Designing a Nanobody Against a Mixed Strand Face on a DUF1971 Domain

The target is a DUF1971 domain-containing protein from Rhodobacterales, and the binder is a nanobody. The site poses a mixed chemical problem. Nonpolar side chains on neighboring strands offer a greasy surface, but acids, a positive charge and polar groups surround it, and exposed backbone asks for hydrogen bonds. A binder must cover the first without burying unpaired charge against the second.

Target sequence: MTDMLPKNAVHYATSRFTHETLPDKLRKDHSTKAGVWGLLVVQSGELLLRREDKEDFVITAGEVAVFAPQEVHSIEAMDNVEFEVQFHRQEAPDAA

Starting design, the first template: QVQLVESGGGLVQAGGTLKLSCAASGSTSNIEAMAWYRQAPGKQRELVASIIFNGGTYYADSVKGRFTISKDNAENTLYLRMNSLKPEDTAVYYCKAQVFVGGRRELYWGQGTQVTVSS

In silico complex, binder last:
């Protein structure tokens, strides 16, 4: 299950990927740093989000998923997917 | 627990304009994303445009510059303004909402509204 993105999390970066540019790192178990939330946005096609001890989610165009800080996950592209990850930092003095 | 009702479809000449509405009701405070999809006969359903809770918008290349997605949060209504319509825009247009409820992602679809663009 996805958690909700906290209301005080601040967007600071976006990375865009396609089926062809999806790094091998993202296809393997990995996580974000402490304090960093990811908002996964699928723009076309679909992908499979796997997370430790949770059911797999197939995410299609126009849908989102949230991964929490340090949550282990992996991504499998299922078609000609285009997606982005919007990174958010939860409350930091330097975010201003 | 979310109901979506589309309206605003119809028959329009090429070059014309339509505005679709999708009224959301029920437990709408946790909507994370809303989108318009369309499906033409014999084709796969495809994303047209989406808007996420923080205001980010995304468009299919085929409609970029012609269509505008927006959401009125006070009215819980999603809009799609379609300008410069072409015959290839003919499809049933569906509203979709993604809602986060009790730690779960839930997806809701409207019934669809037909858009027909004649040449």
């Amino acid at each position: 299950m996805t958690d909700m993105l906290p209301k005080n999390a601040v967007h600071y970066a976006t990375s865009r990927f396609t089926h062809e540019t999806l790094p091998d790192k993202l296809r393997k178990d990995h996580s974000t740093k402490a304090g960093v939330w990811g908002l996964l946005v699928v723009q076309s096609g679909e992908l499979l989000l796997r997370r430790e001890d949770k059911e797999d989610f197939v995410i299609t165009a126009g849908e989102v998923a949230v991964f929490a800080p340090q949550e282990v996950h992996s991504i499998e592209a299922m078609d000609n997917v285009e997606f982005e990850v919007q990174f958010h930092r939860q409350e930091a003095p330097d975010a201003a | 627990q979310v109901q979506l009702v589309e309206s605003g479809g119809g028959l329009v000449q090429a070059g014309g304009t339509l505005k679709l509405s999708c009224a959301a009701s029920g437990s709408t405070s946790n909507i994370e994303a809303m989108a318009w999809y369309r499906q033409a006969p014999g084709k796969q359903r495809e994303l047209v445009a989406s808007i996420i809770f923080n205001g980010g918008t995304y468009y299919a290349d085929s409609v970029k510059g012609r269509f505008t997605i927006s959401k009125d949060n006070a009215e819980n209504t999603l809009y799609l303004r379609m300008n410069s319509l072409k015959p290839e825009d003919t499809a049933v247009y569906y509203c979709k909402a993604q809602v986060f409820v009790g730690g779960r992602r839930e997806l809701y679809w409207g019934q669809g509204t037909q858009v027909t663009v004649s040449s």

Residues are numbered sequentially along each chain. On the target, Leu39, Val41, Val64 and Val66 supply much of the nonpolar surface, with Met4 and Leu5 from a loop nearby. Glu55, Glu63 and Glu84 carry negative charge, and Arg51 carries positive charge. In each trial, swaps were made on the best design so far, the template. Structures and outcomes alike are computed, not measured: each swap was judged by how a structure prediction model scored the interface with and without it.

Trial 1. I52V/F53I trimmed two nonpolar side chains in the binder's second CDR. The variant ranked worse, so the template stayed. Ile52 had packed against the target's Val64, and Phe53 against Leu5 and Leu39. The model could not place the variant reliably, so the contacts do not explain the result.

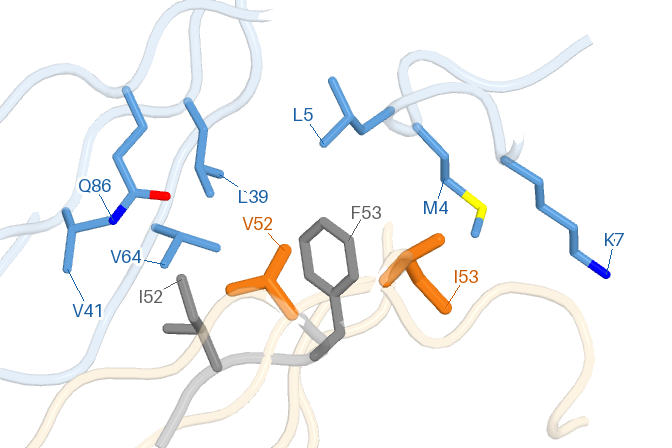
Binder swaps I52V and F53I near target residues Leu5, Leu39 and Val64, with the old side chains gray, the new ones orange and the target's residues blue. Only one of the repeated predictions is pictured each time, with dashes for its possible hydrogen bonds; a bond that most other predictions lack is treated as absent in the text.

Trial 2. N30K/S50T/I52L/Y58R changed one residue in CDR1 and three in CDR2. It was far inferior by the score and was not carried forward. Tyr58 had packed against the target's Val41, Gln43 and Glu84 and hydrogen-bonded to Glu84 and Gln86. Arginine carries the charge opposite to Glu84's, yet no trustworthy placement emerged to show whether they paired.

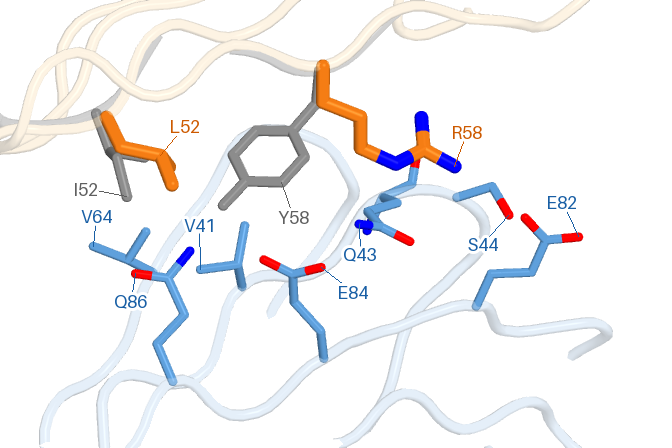
Binder swaps Y58R and I52L, laid onto the earlier design's pose, near target residues Val41, Gln43, Val64, Glu84 and Gln86.

Trial 3. R104K exchanged one positive side chain for another in CDR3. It ranked level with the template, which was kept. Neither Arg104 nor Lys104 held a lasting contact with the target, which probably accounts for the lack of change.

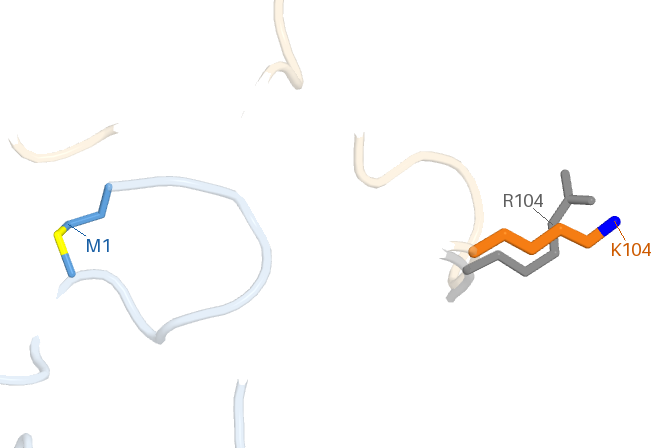
Binder swap R104K near target residue Met1.

Trial 4. L107Y placed a larger, aromatic side chain late in CDR3. The score barely distinguished it from the template, which again stayed. Both Leu107 and Tyr107 packed against the target's Glu63. Elsewhere, Ile52 gained packing on Val41, while Arg105 lost a hydrogen bond to the backbone of Val58 and a salt bridge with Glu63. These shifts may have offset one another.

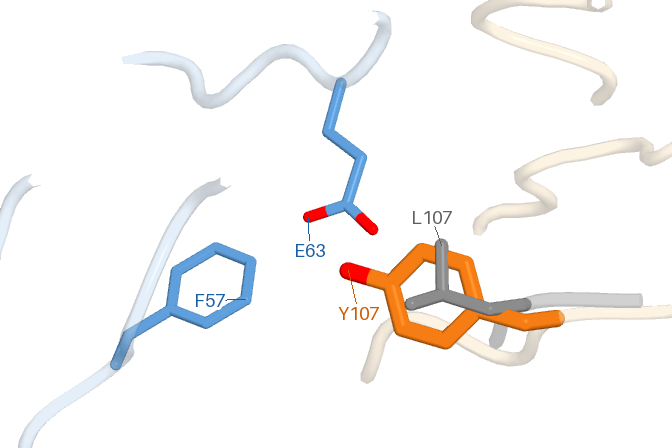
Binder swap L107Y near target residues Phe57 and Glu63.

Trial 5. E32L/N54T replaced an acid in CDR1 and an amide in CDR2. The pair ranked better and became the new template. Glu32 had only grazed the target's Asp3, Met4, Val64 and Val66, whereas Leu32 packed firmly against Met4 and Val64. Asn54 gave up a hydrogen bond to Gln86, and Thr54 made only light contact. A nonpolar side chain plausibly suits these neighbors better than an acid, though the swaps were not separated.

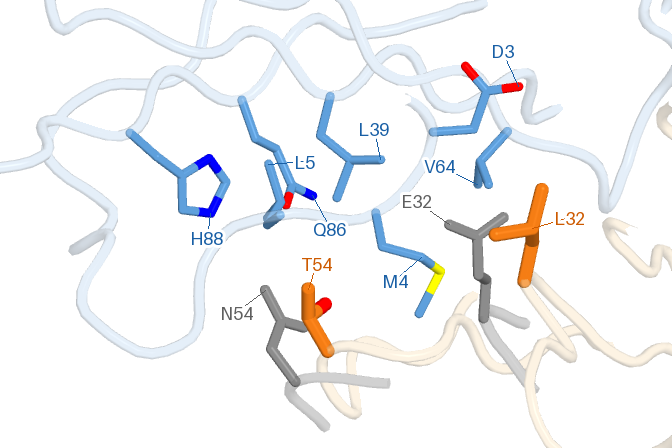
Binder swaps E32L and N54T near target residues Met4, Leu39, Val64 and Gln86.

Trial 6. A33N/Y58K/Q98W/F100M touched all three CDRs. It ranked far worse, and the template stood. Gln98 had hydrogen-bonded to the backbone of the target's Val64 while packing against Val64 and Glu63, and Phe100 had packed against Asp3. The much bulkier Trp98 may not have fitted, but with no dependable pose this remains a guess.

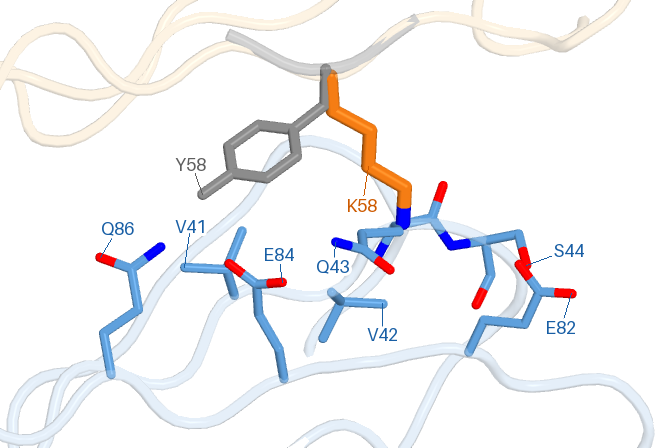
Binder swap Y58K, laid onto the earlier design's pose, near target residues Val41, Gln43, Glu84 and Gln86.

Trial 7. F53I/T54N/Q98N/V99S altered CDR2 and CDR3. The variant was inferior by the score and was set aside. Phe53 had spanned the target's Met4, Leu5, Leu39 and Val66, while Ile53 packed only on Leu39. Asn54 gained hydrogen bonds to Gln86 and His88. Asn98 kept its bond to the backbone of Val64 but lost its packing there, perhaps because it is shorter than glutamine. Residue 99 met nothing in either form.

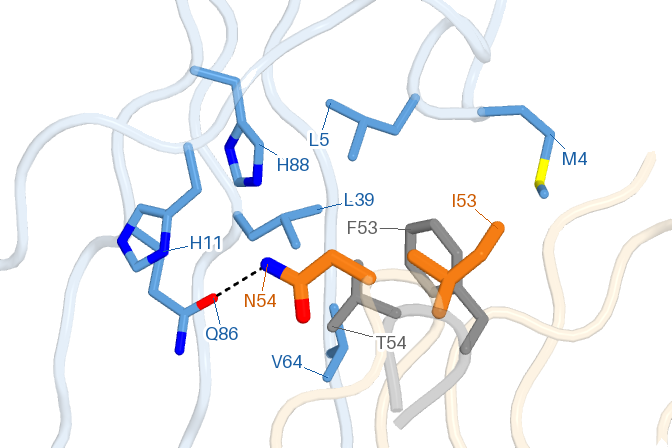
Binder swaps F53I and T54N near target residues Met4, Leu5, Leu39, Gln86 and His88.

Trial 8. T54L/R105Y added a nonpolar side chain in CDR2 and an aromatic one in CDR3. Together they ranked worse, leaving the template unchanged. Arg105 had lain near the target's like-charged Arg51 while packing against Phe57 and Ala65. Tyr105 kept that packing and gained a hydrogen bond to the backbone of Val66. Leu54 packed on Leu5, but Phe53 lost Met4, Leu5 and Leu39; the larger Leu54 may have crowded it.

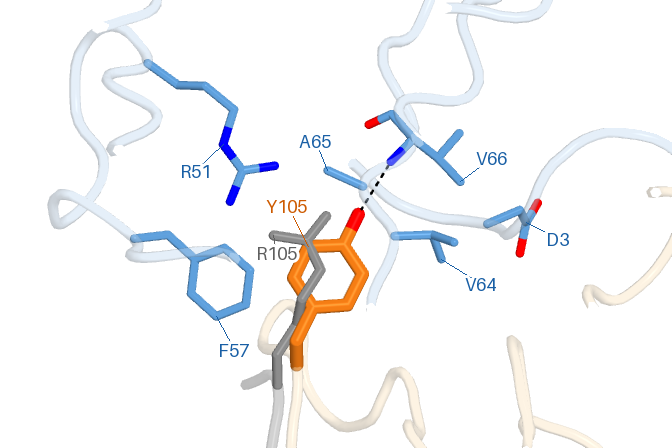
Binder swap R105Y near target residues Arg51, Phe57, Ala65 and Val66.

Trial 9. R105Q, made alone, replaced the same CDR3 arginine with a neutral polar side chain. It ranked better and became the template. Gln105 still packed against the target's Phe57, lost Ala65, and hydrogen-bonded to the backbone of Val58. Ser50 gained packing on Gly62, while Gln98 lost its packing on Val64. Removing a positive charge from beside Arg51 is a likely reason for the gain.

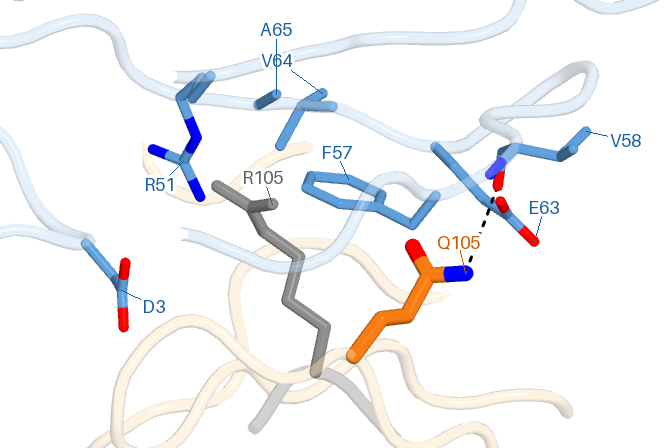
Binder swap R105Q near target residues Arg51, Phe57, Val58 and Ala65.

Trial 10. Y58I/V99G simplified one side chain in CDR2 and another in CDR3. The result was superior by the score, and both swaps were carried forward. Ile58 kept only the packing on the target's Gln43, giving up Val41 and the hydrogen bonds to Glu84 and Gln86. Residue 99 still lacked steady contact. Ser50 gained a hydrogen bond to the backbone of Gly62, and the backbone of Gly103 gained one to Arg51. Whether these outweighed the losses is unclear from the contacts.

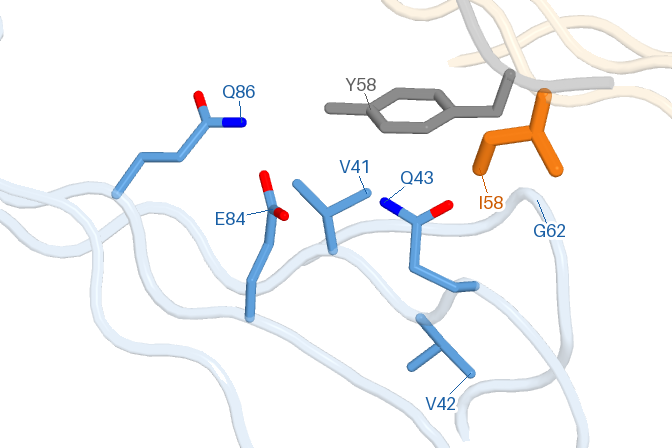
Binder swap Y58I near target residues Val41, Gln43, Glu84 and Gln86.

Trial 11. L32Y/I52V/F53I/I58Y spread across CDR1 and CDR2, returning Tyr58. It ranked far worse, so the template held. Tyr32 packed against the target's Met4, Val64 and Val66 and hydrogen-bonded to the backbone of Leu5; Tyr58 recovered its earlier contacts. Against this, Ser50 lost its hydrogen bond to Gly62, Phe100 its packing on Asp3, and Gly103 a backbone hydrogen bond to Asp3. Those losses may have contributed, but they do not fully explain so large a drop.

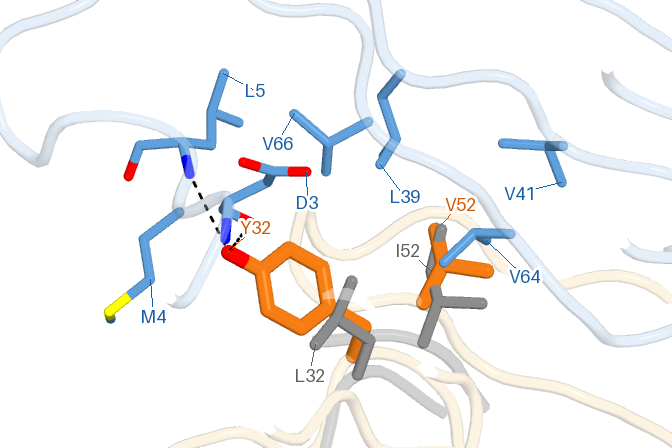
Binder swaps L32Y and I52V near target residues Met4, Leu5, Val41, Val64 and Val66.

Trial 12. G55D/V101R introduced a negative charge in CDR2 and a positive one in CDR3. It scored about the same as the template, which was retained. Neither Gly55 nor Asp55 met the target steadily, and both Val101 and Arg101 only skimmed Asp3. Such sparse contact probably explains the small effect.

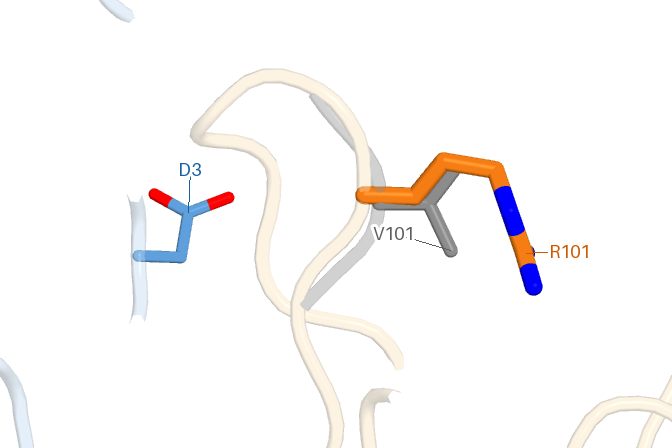
Binder swap V101R near target residue Asp3.

Trial 13. S50F/F53L/R104Y/Q105M made four changes in CDR2 and CDR3. The variant ranked worse and went no further. Phe50 packed against the target's Val41 and Gly62 but lacked Ser50's hydrogen bond to the Gly62 backbone. Leu53 kept Leu5 but lost Leu39. Arg104, by now in a salt bridge with Glu55, gave way to a tyrosine that merely packed there, and Met105 lost the hydrogen bond to Val58. Trading polar and charged links for packing may have been costly.

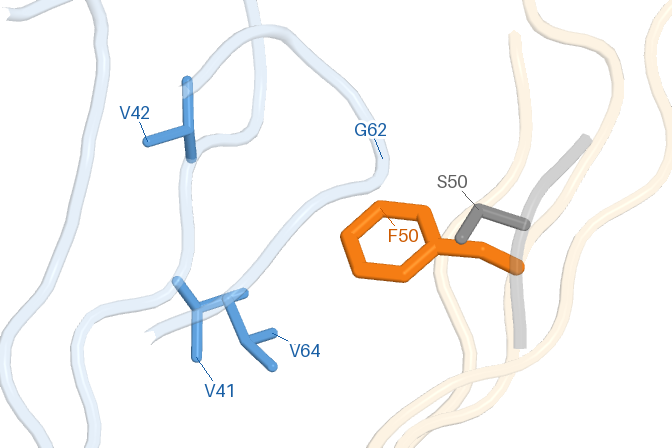
Binder swap S50F near target residues Val41, Gly62 and Val64.

Trial 14. A33P/I52L/F100M/L107D mixed nonpolar exchanges with a new acid. It was far inferior by the score, and the template stayed. Pro33 packed on the target's Val64, Leu52 moved from Val64 to Val41, and Met100 kept Asp3 and Phe57 but lost Ala65. Asp107 lay close to the like-charged Glu63, so repulsion is a plausible part of the penalty, though four swaps were made at once.

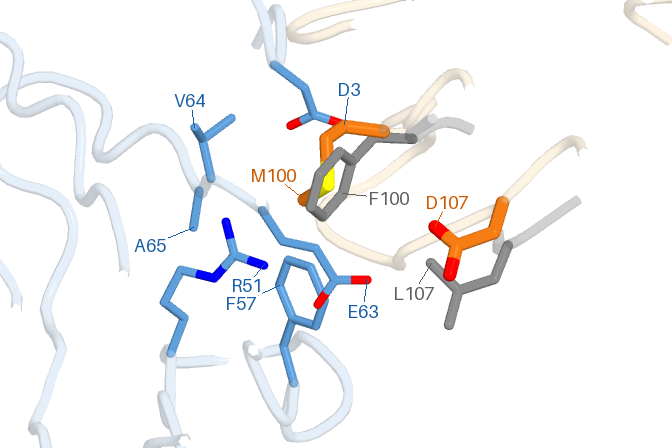
Binder swaps F100M and L107D near target residues Asp3, Phe57, Glu63 and Ala65.

Trial 15. I52V/F53I/G56T/V101R brought back the pair from trial 1 with two companions. This time the variant ranked better and became the template. Val52 still packed on the target's Val64, while Ile53 dropped to slight contact with Leu5. Thr56 made a new hydrogen bond to Gln86, and Leu32, Ala33 and Thr54 gained packing on Val66, Val64 and Leu39. Gln105 lost its bond to the Val58 backbone. Thr56's new polar contact may have helped, but no swap was isolated.

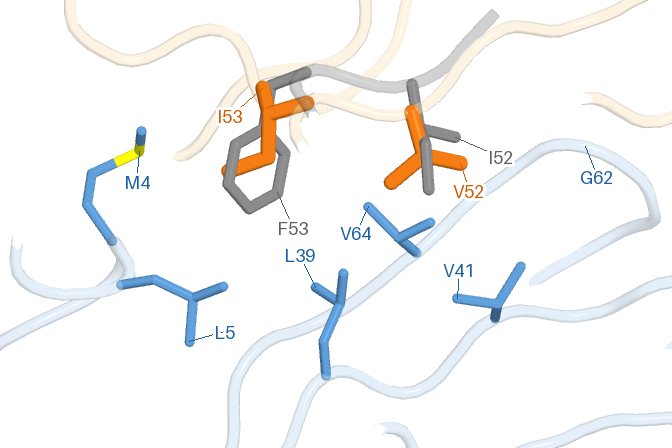
Binder swaps I52V and F53I near target residues Leu5, Leu39, Val41 and Val64.

Trial 16. S29D/L32M/I58Q/K96Q altered all three CDRs. It ranked far worse, and none of it was kept. Met32 still packed against the target's Met4 and Val66, and Gln58 hydrogen-bonded to the backbone of Val42. Lys96, however, had formed a salt bridge with Glu63, and the neutral Gln96 hardly met that residue. Losing this charge pair probably hurt, alongside Ser50's lost hydrogen bond to Gly62.

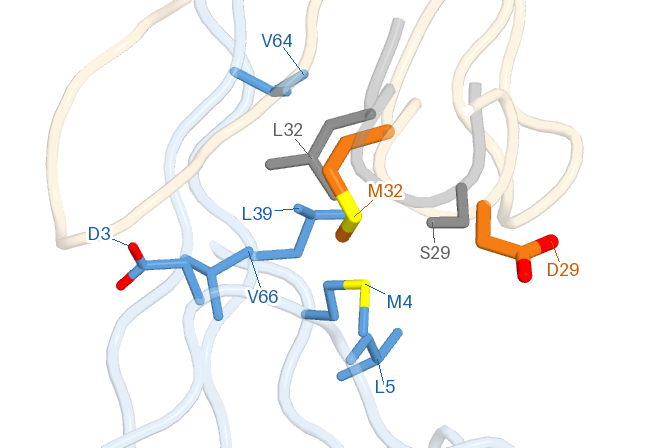
Binder swaps L32M and S29D near target residues Met4, Leu5, Val64 and Val66.

Trial 17. A33V/R104W enlarged a small CDR1 residue and replaced a charged CDR3 one. It was inferior by the score, so the template remained. Val33 packed on the target's Val64 just as Ala33 had. Trp104 packed against Glu55 but could not keep arginine's salt bridge, a likely cost. Leu32 also lost Met4 and Val66, and Thr54 lost Leu39.

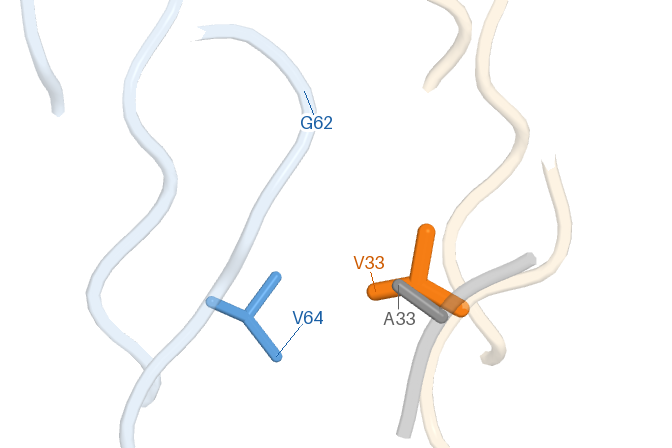
Binder swap A33V near target residues Gly62 and Val64.

The best design was therefore the template from trial 15, which ranked far better than the starting design. It combines E32L/I52V/F53I/N54T/G56T/Y58I/V99G/V101R/R105Q.

Final design: QVQLVESGGGLVQAGGTLKLSCAASGSTSNILAMAWYRQAPGKQRELVASIVITGTTIYADSVKGRFTISKDNAENTLYLRMNSLKPEDTAVYYCKAQGFRGGRQELYWGQGTQVTVSS

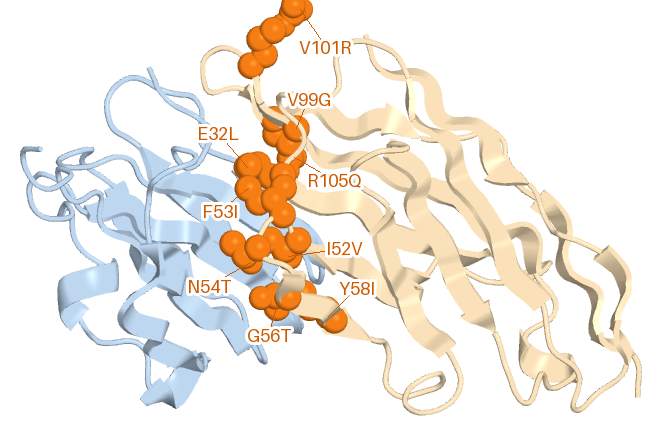
The whole final complex, with the target pale blue, the binder pale orange and the side chains that differ from the start shown as orange spheres.

What does this target want from a binder? The predictions favor a nonpolar center held in place by polar and charged contacts. At position 32, leucine suits Met4, Val64 and Val66 better on paper than the original acid; tyrosine and methionine kept much of that packing but appeared only in losing groups. Small residues are favored at 33 and 50, where Ser50 can also bond to the backbone of Gly62. Phenylalanine is the safer choice at 100, since methionine appeared there only in groups that ranked far worse.

Charge should be matched to its neighbor. Lys96 pairs with Glu63 and Arg104 with Glu55. Lysine was tolerated at 104 before that salt bridge appeared, but aromatic replacements came only in losing groups. An acid at 107, facing Glu63, looks unwise, while leucine and tyrosine scored alike. The clearest lesson is at 105, where neutral glutamine replaced arginine near Arg51 as a lone swap and ranked better.

Gln98 merits keeping for its bond to the backbone of Val64, and threonine at 54 and 56 can reach Gln86. Isoleucine at 58 is favored over the tyrosine, charged and glutamine alternatives, though never tested alone. Positions 52 and 53 depend on context: the same Val52 and Ile53 sat in losing groups and in a winning one. The general caution is to avoid adding bulk or contacts for their own sake, because several variants gained both and still ranked worse.